The target is a SnoaL-like domain-containing protein from Burkholderiales.

Target sequence: MKLKKILFASIIASSAVLSTAHAKSSSLERANEKLVITFYQQLFGDKNLEAIDKYLSKDYIQHNPTVPDGRAPLKAAAKEWFSGAAKEKVDIVRSAVKDDTVFLHVRNKRPDGGINAVVDIFRVKNGKIVEHWDVIQDAPATSANAHPMF

Starting binder sequence: MELTEEERMERRMRRFLRAMGMSDDEIDRLLASLLRASGGDIERMYYRYFGRPFRLPPDFFDDDDLEE

Here is the predicted structure of the unmutated complex.
Amino acid sequence: MKLKKILFASIIASSAVLSTAHAKSSSLERANEKLVITFYQQLFGDKNLEAIDKYLSKDYIQHNPTVPDGRAPLKAAAKEWFSGAAKEKVDIVRSAVKDDTVFLHVRNKRPDGGINAVVDIFRVKNGKIVEHWDVIQDAPATSANAHPMF
Amino acid sequence: MELTEEERMERRMRRFLRAMGMSDDEIDRLLASLLRASGGDIERMYYRYFGRPFRLPPDFFDDDDLEE
Repeated sequence: MKLKKILFASIIASSAVLSTAHAKSSSLERANEKLVITFYQQLFGDKNLEAIDKYLSKDYIQHNPTVPDGRAPLKAAAKEWFSGAAKEKVDIVRSAVKDDTVFLHVRNKRPDGGINAVVDIFRVKNGKIVEHWDVIQDAPATSANAHPMF
Repeated sequence: MELTEEERMERRMRRFLRAMGMSDDEIDRLLASLLRASGGDIERMYYRYFGRPFRLPPDFFDDDDLEE
């Protein structure tokens, strides 16, 4: 009787602690996901270069082999990218977050009229984007199945 | 004289890398490495590694092509 009561109380207390920790972790993940989506729209959609200074860390790490590390090279590249470009709503088809990492599945129209499927991957630390990877796949003219790539 | 599509792609890639502060020597080494990884195919290299500037209008670099 006494051992069952002690064990039951321990199980209840352990479950409450785990539930609280899980809720805080999920809340942080959602905040990080929202931060990245907001940044993505402000930079690539709104063409707002100041989003780089607002959301990226100074020591921002880049894994795309064509872009150096840091905010300054990205800002220079974005200035060239966005010359004359109109504002648009970015087409984030779906997103996911796990721990400190946010994944954006993006449909993007190329200048030649083609489509890119992009997965942009961001690591967030202390409310700042600190690291980025991407994966890019061109949409072919035909498909072996009846379904879009998105 | 009108540039080939491959020459236009290369000029776009170099201008982009230069804007980010890379020297001509760094650009030469990077492009050689990416071209090798692309099996010597400039079009494949462009779309695999430089397709991100896809938000620029198609003629964004055309005026600069005449300065060379």

All structures and binding effects here come from computation, not measurement.

Judged against the starting baseline, A19F with P53I confers greatly diminished predicted binding. Binder A19 only grazes target A76 and E80, while binder P53 rests on target W81. The variant cannot be placed reliably, so its contacts are unknown. A phenyl ring may crowd position 19, or losing proline may loosen the loop.

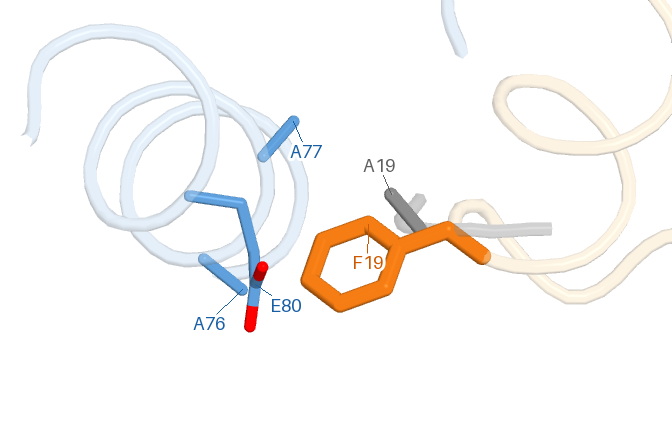
A19F near target A76, A77 and E80, with the old side chain gray, the new one orange and target residues blue. Only one of the repeated predictions is pictured each time, with dashes for its possible hydrogen bonds; the text goes by what most predictions agree on, which may be fewer bonds.

Following F50E, P53A and F60S, the complex shows impaired predicted binding. The original side chains lie against target T66, W81 and E80, respectively. No dependable pose emerges, but each replacement offers less nonpolar surface, which plausibly costs packing.

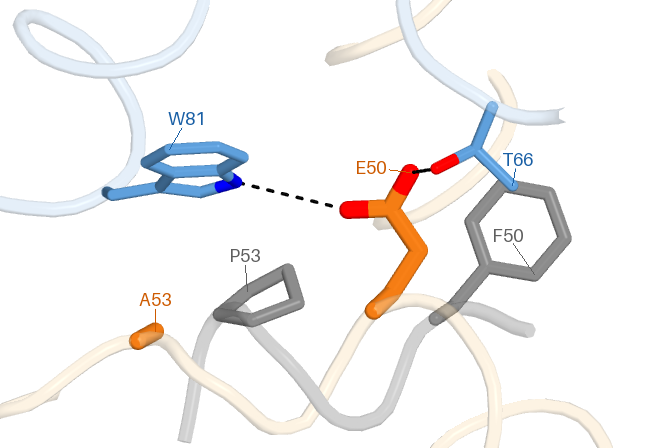
F50E and P53A with target T66 and W81.

Binding after F50P and L56N is predicted to be far worse than the baseline's. Binder F50 covers target T66, and binder L56 meets target W81. The new arrangement is uncertain, though proline could distort the third helix and asparagine is a poor substitute for leucine's hydrocarbon.

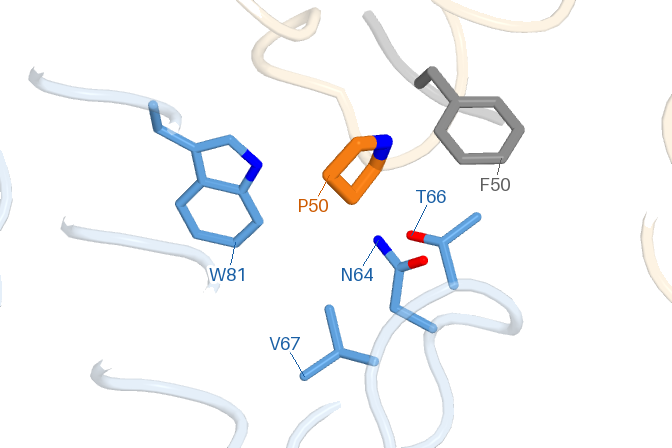
F50P with target N64, T66, V67 and W81.

If the binder undergoes F54W, P57A and F60M, its complex is expected to form much less readily. Binder F54 and F60 touch target N108 and E80, respectively, while P57 has no lasting partner. With no trustworthy pose, added bulk at 54 and a floppier loop are only candidate explanations.

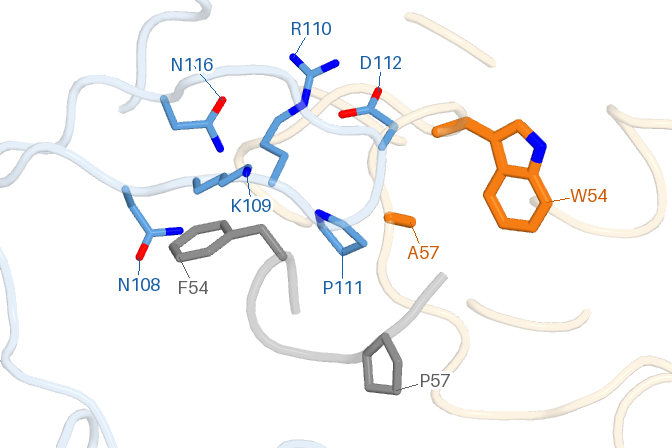
F54W and P57A, overlaid on the earlier pose, near target N108, R110 and P111.

The predicted consequence of L30Q, Y49L and G51D is severely weakened binding. Binder Y49 lies on target P65 and hydrogen-bonds through its backbone to target T66, while L30 and G51 hardly reach the target. The variant's placement is unresolved. Losing a ring against proline could matter, as could losing glycine's backbone freedom.

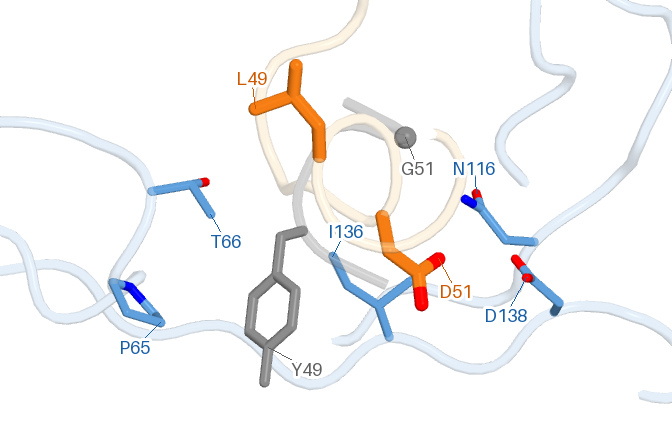
G51D and Y49L with target P65, T66, N116, I136 and D138.

Against the baseline, F54M, R55P and L56D confer sharply diminished predicted binding. In the baseline loop, F54 and R55 engage target N108, and L56 leans on target W81. No convincing pose results. Putting a charge in place of that leucine is one possible cause, but three neighbors change together.

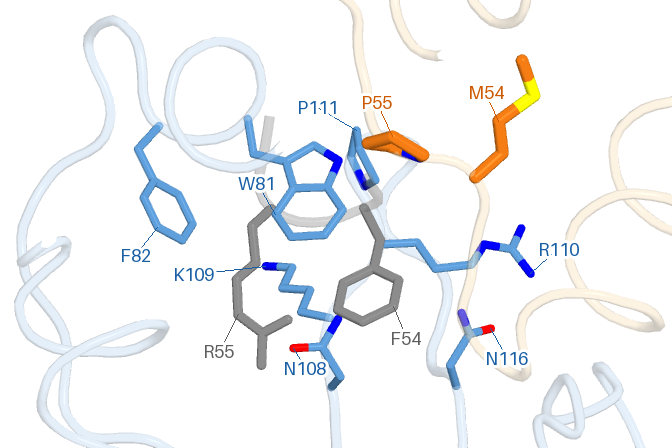
F54M and R55P, overlaid on the earlier pose, near target W81, N108 and P111.

Following R52I, F54Y and R55L, modelled binding is impaired. Binder R52 forms salt bridges with target D120 and D134 and a hydrogen bond with target Y40, while R55 hydrogen-bonds to target N108. The new contacts cannot be established, but neither isoleucine nor leucine has a side chain capable of those bonds.

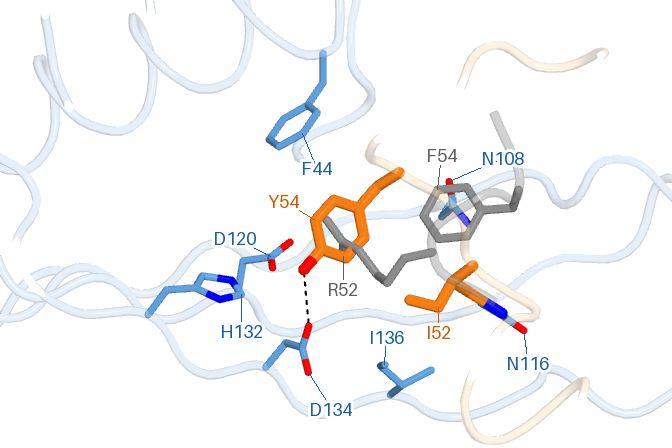
R52I and F54Y with target N108, D120, D134 and I136.

Binding after F16I and P53F is predicted to be better than the baseline's. Binder position 16 shifts from target A77 and W81 to E80. Where P53 reaches only target W81, F53 nestles against target F44, W81 and F82. Filling this aromatic cluster is a likely benefit, although the substitutions are not tested separately. Both enter the baseline.

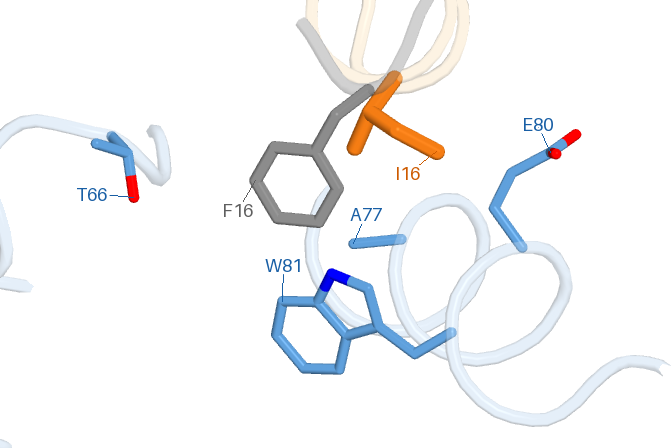
F16I with target T66, A77, E80 and W81.

With R52Q and F53L, the complex is expected to form far less readily. Binder Q52 hydrogen-bonds to target D134 but loses both salt bridges and the bond to target Y40. Binder L53 retains only target F44 of its three aromatic partners. New backbone hydrogen bonds from binder Y47, Y49 and G51 apparently cannot compensate for the missing charge and ring.

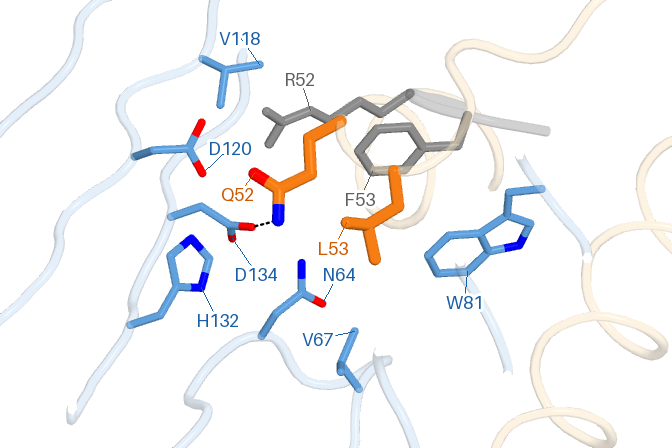
R52Q and F53L with target W81, V118, D120 and D134.

The computed consequence of F53P and F60E is weakened binding. Restored to proline, binder position 53 keeps target F44 but loses W81 and F82, while position 60 has no persistent contact either way. The lost aromatic packing probably explains the decline, despite a new hydrogen bond from binder R12 to the backbone of target E80.

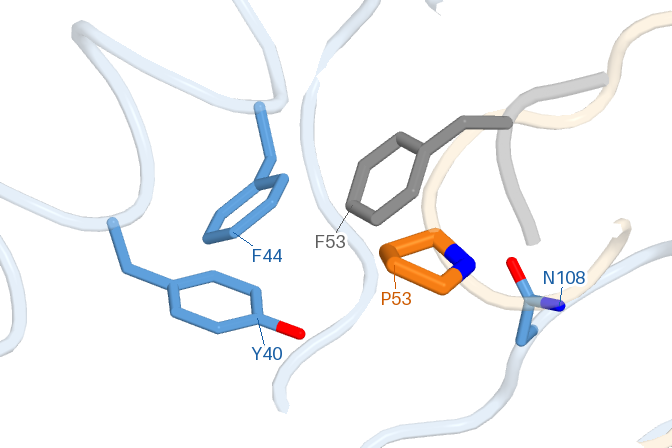
F53P, with the old binder overlaid on the new pose, near target Y40, F44 and N108.

Judged against the baseline, R12Q, R48Y and L56F confer essentially no change in predicted binding. Binder Q12 gives up a faint touch on target E80. Binder Y48 rests on target I136 and hydrogen-bonds to its backbone, and F56 reaches target W81, where both predecessors were marginal. The added contacts bring no net gain, and the baseline stands.

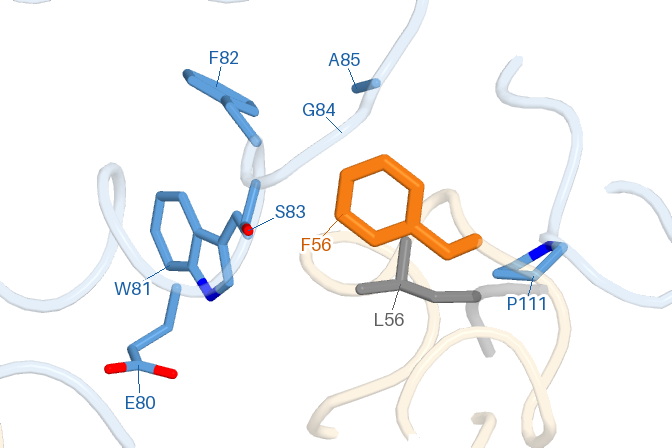
L56F with target E80, W81, S83 and P111.

Following S23T, F54M and R55P, the complex shows improved predicted binding. Binder position 23 stays off the target, and M54 takes over F54's contact with target W81. Whereas R55 only brushes target P111, P55 settles against P111 and D112, and may also stiffen the loop. The same two loop substitutions fared badly alongside L56D in the starting binder, so context or that aspartate seems to matter. All three are carried forward.

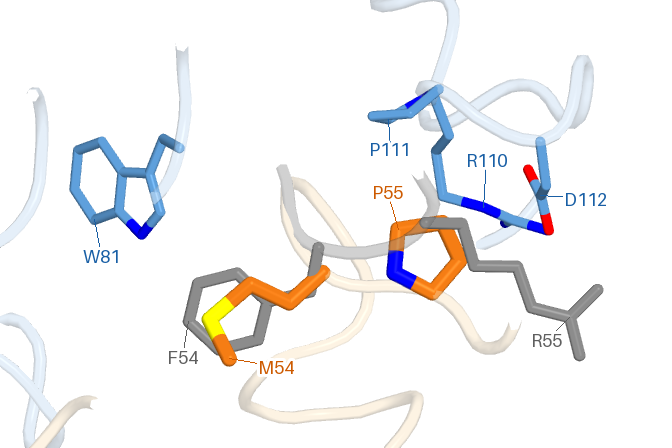
R55P and F54M with target W81, R110, P111 and D112.

Binding after M20E, G51A and M54S is predicted to be much worse than the baseline's. Binder M20 occupies a nonpolar patch of target V67, P68, P73 and A77, G51 grazes target R110, and M54 touches target W81. The variant has no reliable pose, but burying glutamate in that patch would probably be costly.

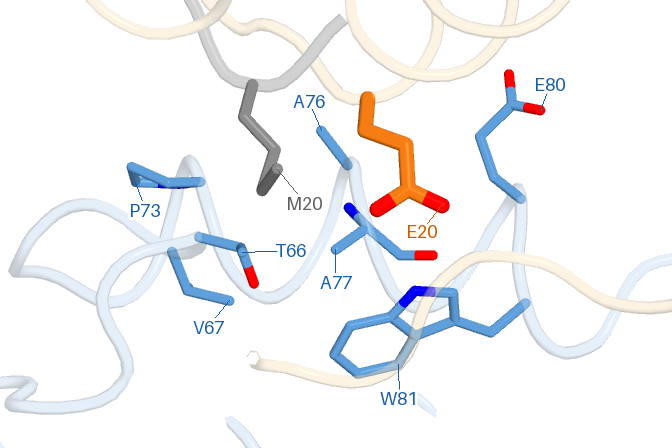
M20E, overlaid on the earlier pose, near target V67, P73 and A77.

If the binder undergoes I16L and M22L, the complex is expected to form more readily. Binder L16 keeps target A77 and E80, L22 keeps target P68, and L17 loses target T66. These contacts do not explain the gain, though leucine generally suits a helix better than isoleucine does. Both substitutions join the baseline.

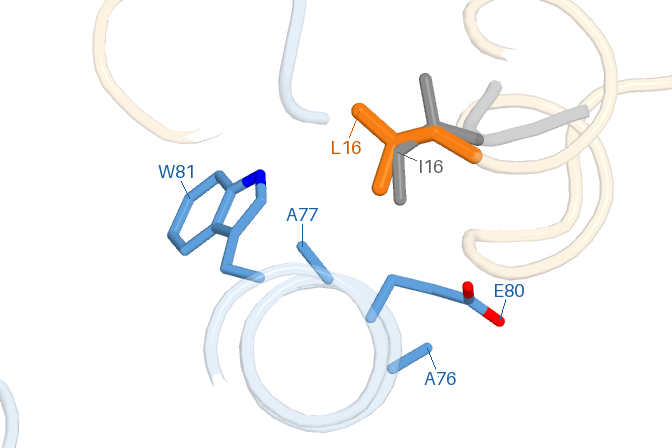
I16L with target A76, A77, E80 and W81.

The predicted consequence of M9A and F60P is roughly preserved binding. Neither binder position holds a lasting target contact before or after, which may be why such different side chains are tolerated. The baseline is unchanged.

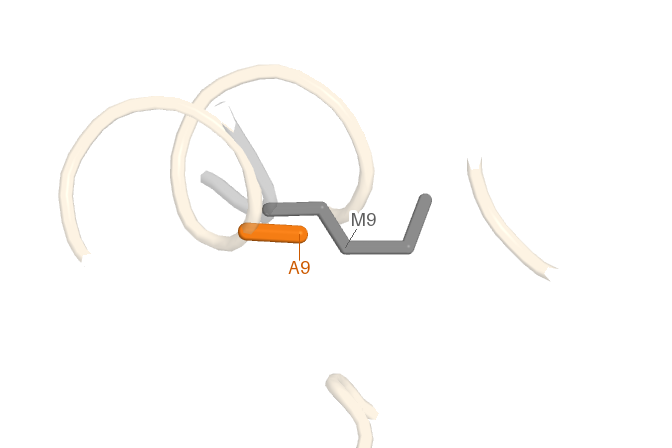
M9A, with no target residue close enough to draw.

Relative to the baseline, M54Y and L56Y confer diminished predicted binding. Binder position 54 remains marginal at target W81, while 56 moves from target D112 to E80. Binder Y47 picks up target D112, but Y49 loses target P65 and F53 loses target F82. The bulkier rings may be shifting the loop at the expense of established packing.

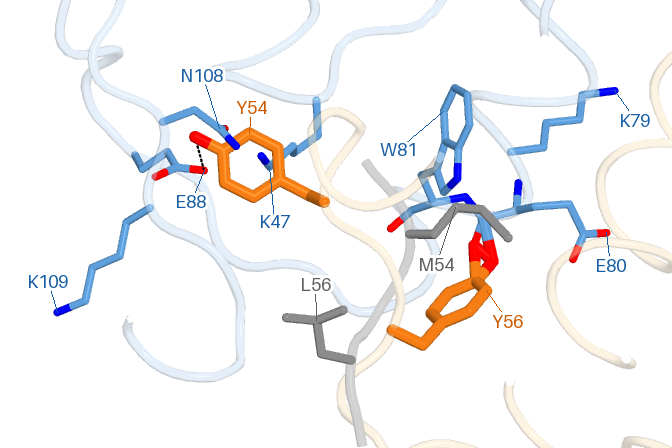
M54Y and L56Y, with the old binder overlaid on the new pose, near target E80, W81 and N108.

Following Y49I, G51Y and L56K, modelled binding is greatly impaired. Binder I49 keeps target T66 but loses P65, and K56 scarcely reaches target D112, where leucine sat. Binder Y51 gains a hydrogen bond to target D134 and contact with I136, which glycine lacked. These evidently do not offset the costs, and the ring might crowd the site used by binder R52.

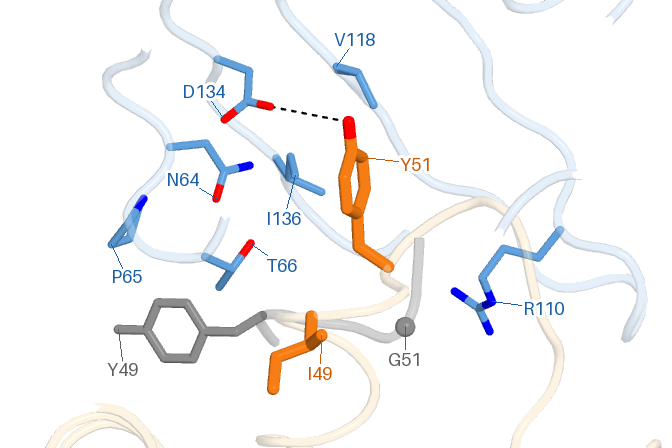
G51Y and Y49I with target P65, T66, D134 and I136.

Binding after A19Y and M20F is predicted to be far worse than the baseline's. Binder A19 sits at the edge of target A76 and E80, with M20 in the neighboring nonpolar patch. No credible pose is found. Two rigid rings may not fit where a small alanine and a flexible methionine do, echoing the earlier design containing A19F.

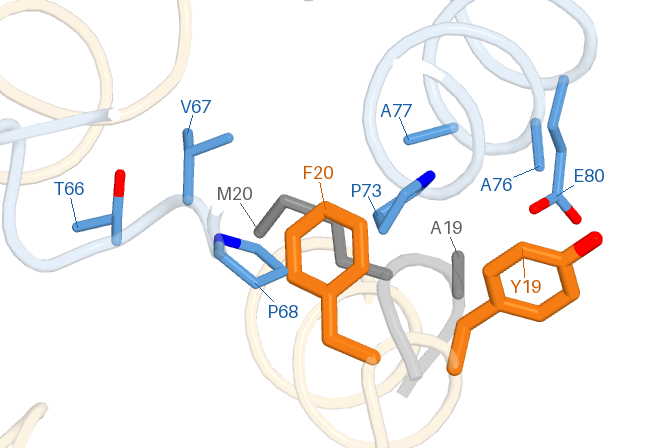
M20F and A19Y with target V67, P68, P73, A76, A77 and E80.

With R15V and Y49D, the complex is expected to form much less readily. Binder V15 cannot keep the salt bridge to target E80, and D49 loses target P65 and barely meets T66. Binder R52 also loses its bond to target Y40, although Y47 gains target D112. Losing a charge pair and a ring together plausibly explains the drop.

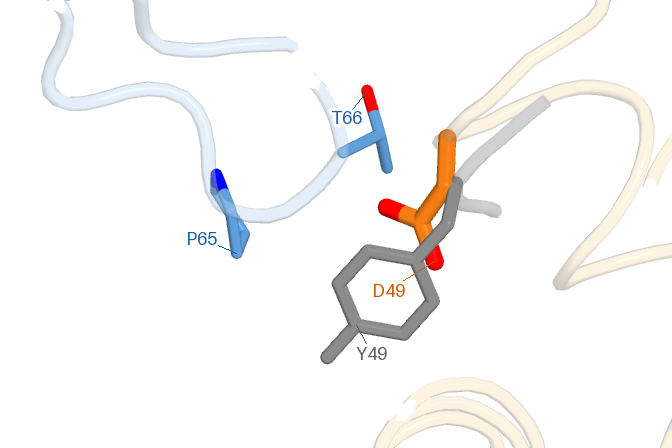
Y49D with target P65 and T66.

The best design overall carries F16L, M22L, S23T, P53F, F54M and R55P. Its interface is modelled with confidence, and its predicted binding is far better than the starting binder's.

Final binder sequence: MELTEEERMERRMRRLLRAMGLTDDEIDRLLASLLRASGGDIERMYYRYFGRFMPLPPDFFDDDDLEE

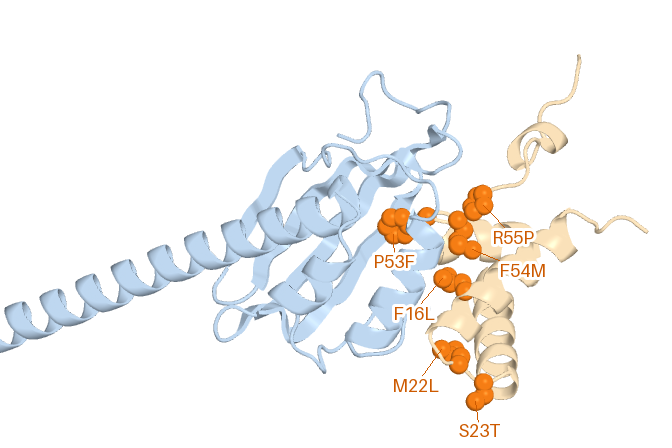
The final complex, with the target pale blue, the binder pale orange and side chains that differ from the start as orange spheres.

Because substitutions came in groups, the preferences at individual positions are inferences. The predictions favor a binder loop with arginine at 52, pairing with target D120 and D134 and bonding to Y40, followed by phenylalanine at 53 against target F44, W81 and F82. Methionine, proline and leucine suit 54 through 56. In and just after the first helix, they favor R15 opposite target E80, leucine at 16 and 22, and flexible, nonpolar M20 over target V67, P68, P73 and A77. The third helix contributes aromatics, with Y49 and F50 along target P65 and T66, and Y47 against target R110 and D138.

The predictions argue against rings at binder position 19, replacing G51, putting charges at 20 or 56, and removing the arginines at 15 and 52 or the aromatics at 49, 50 and 53. Positions 9 and 60 appear forgiving in the improved binder, and extra contacts help little if they disturb the existing ones.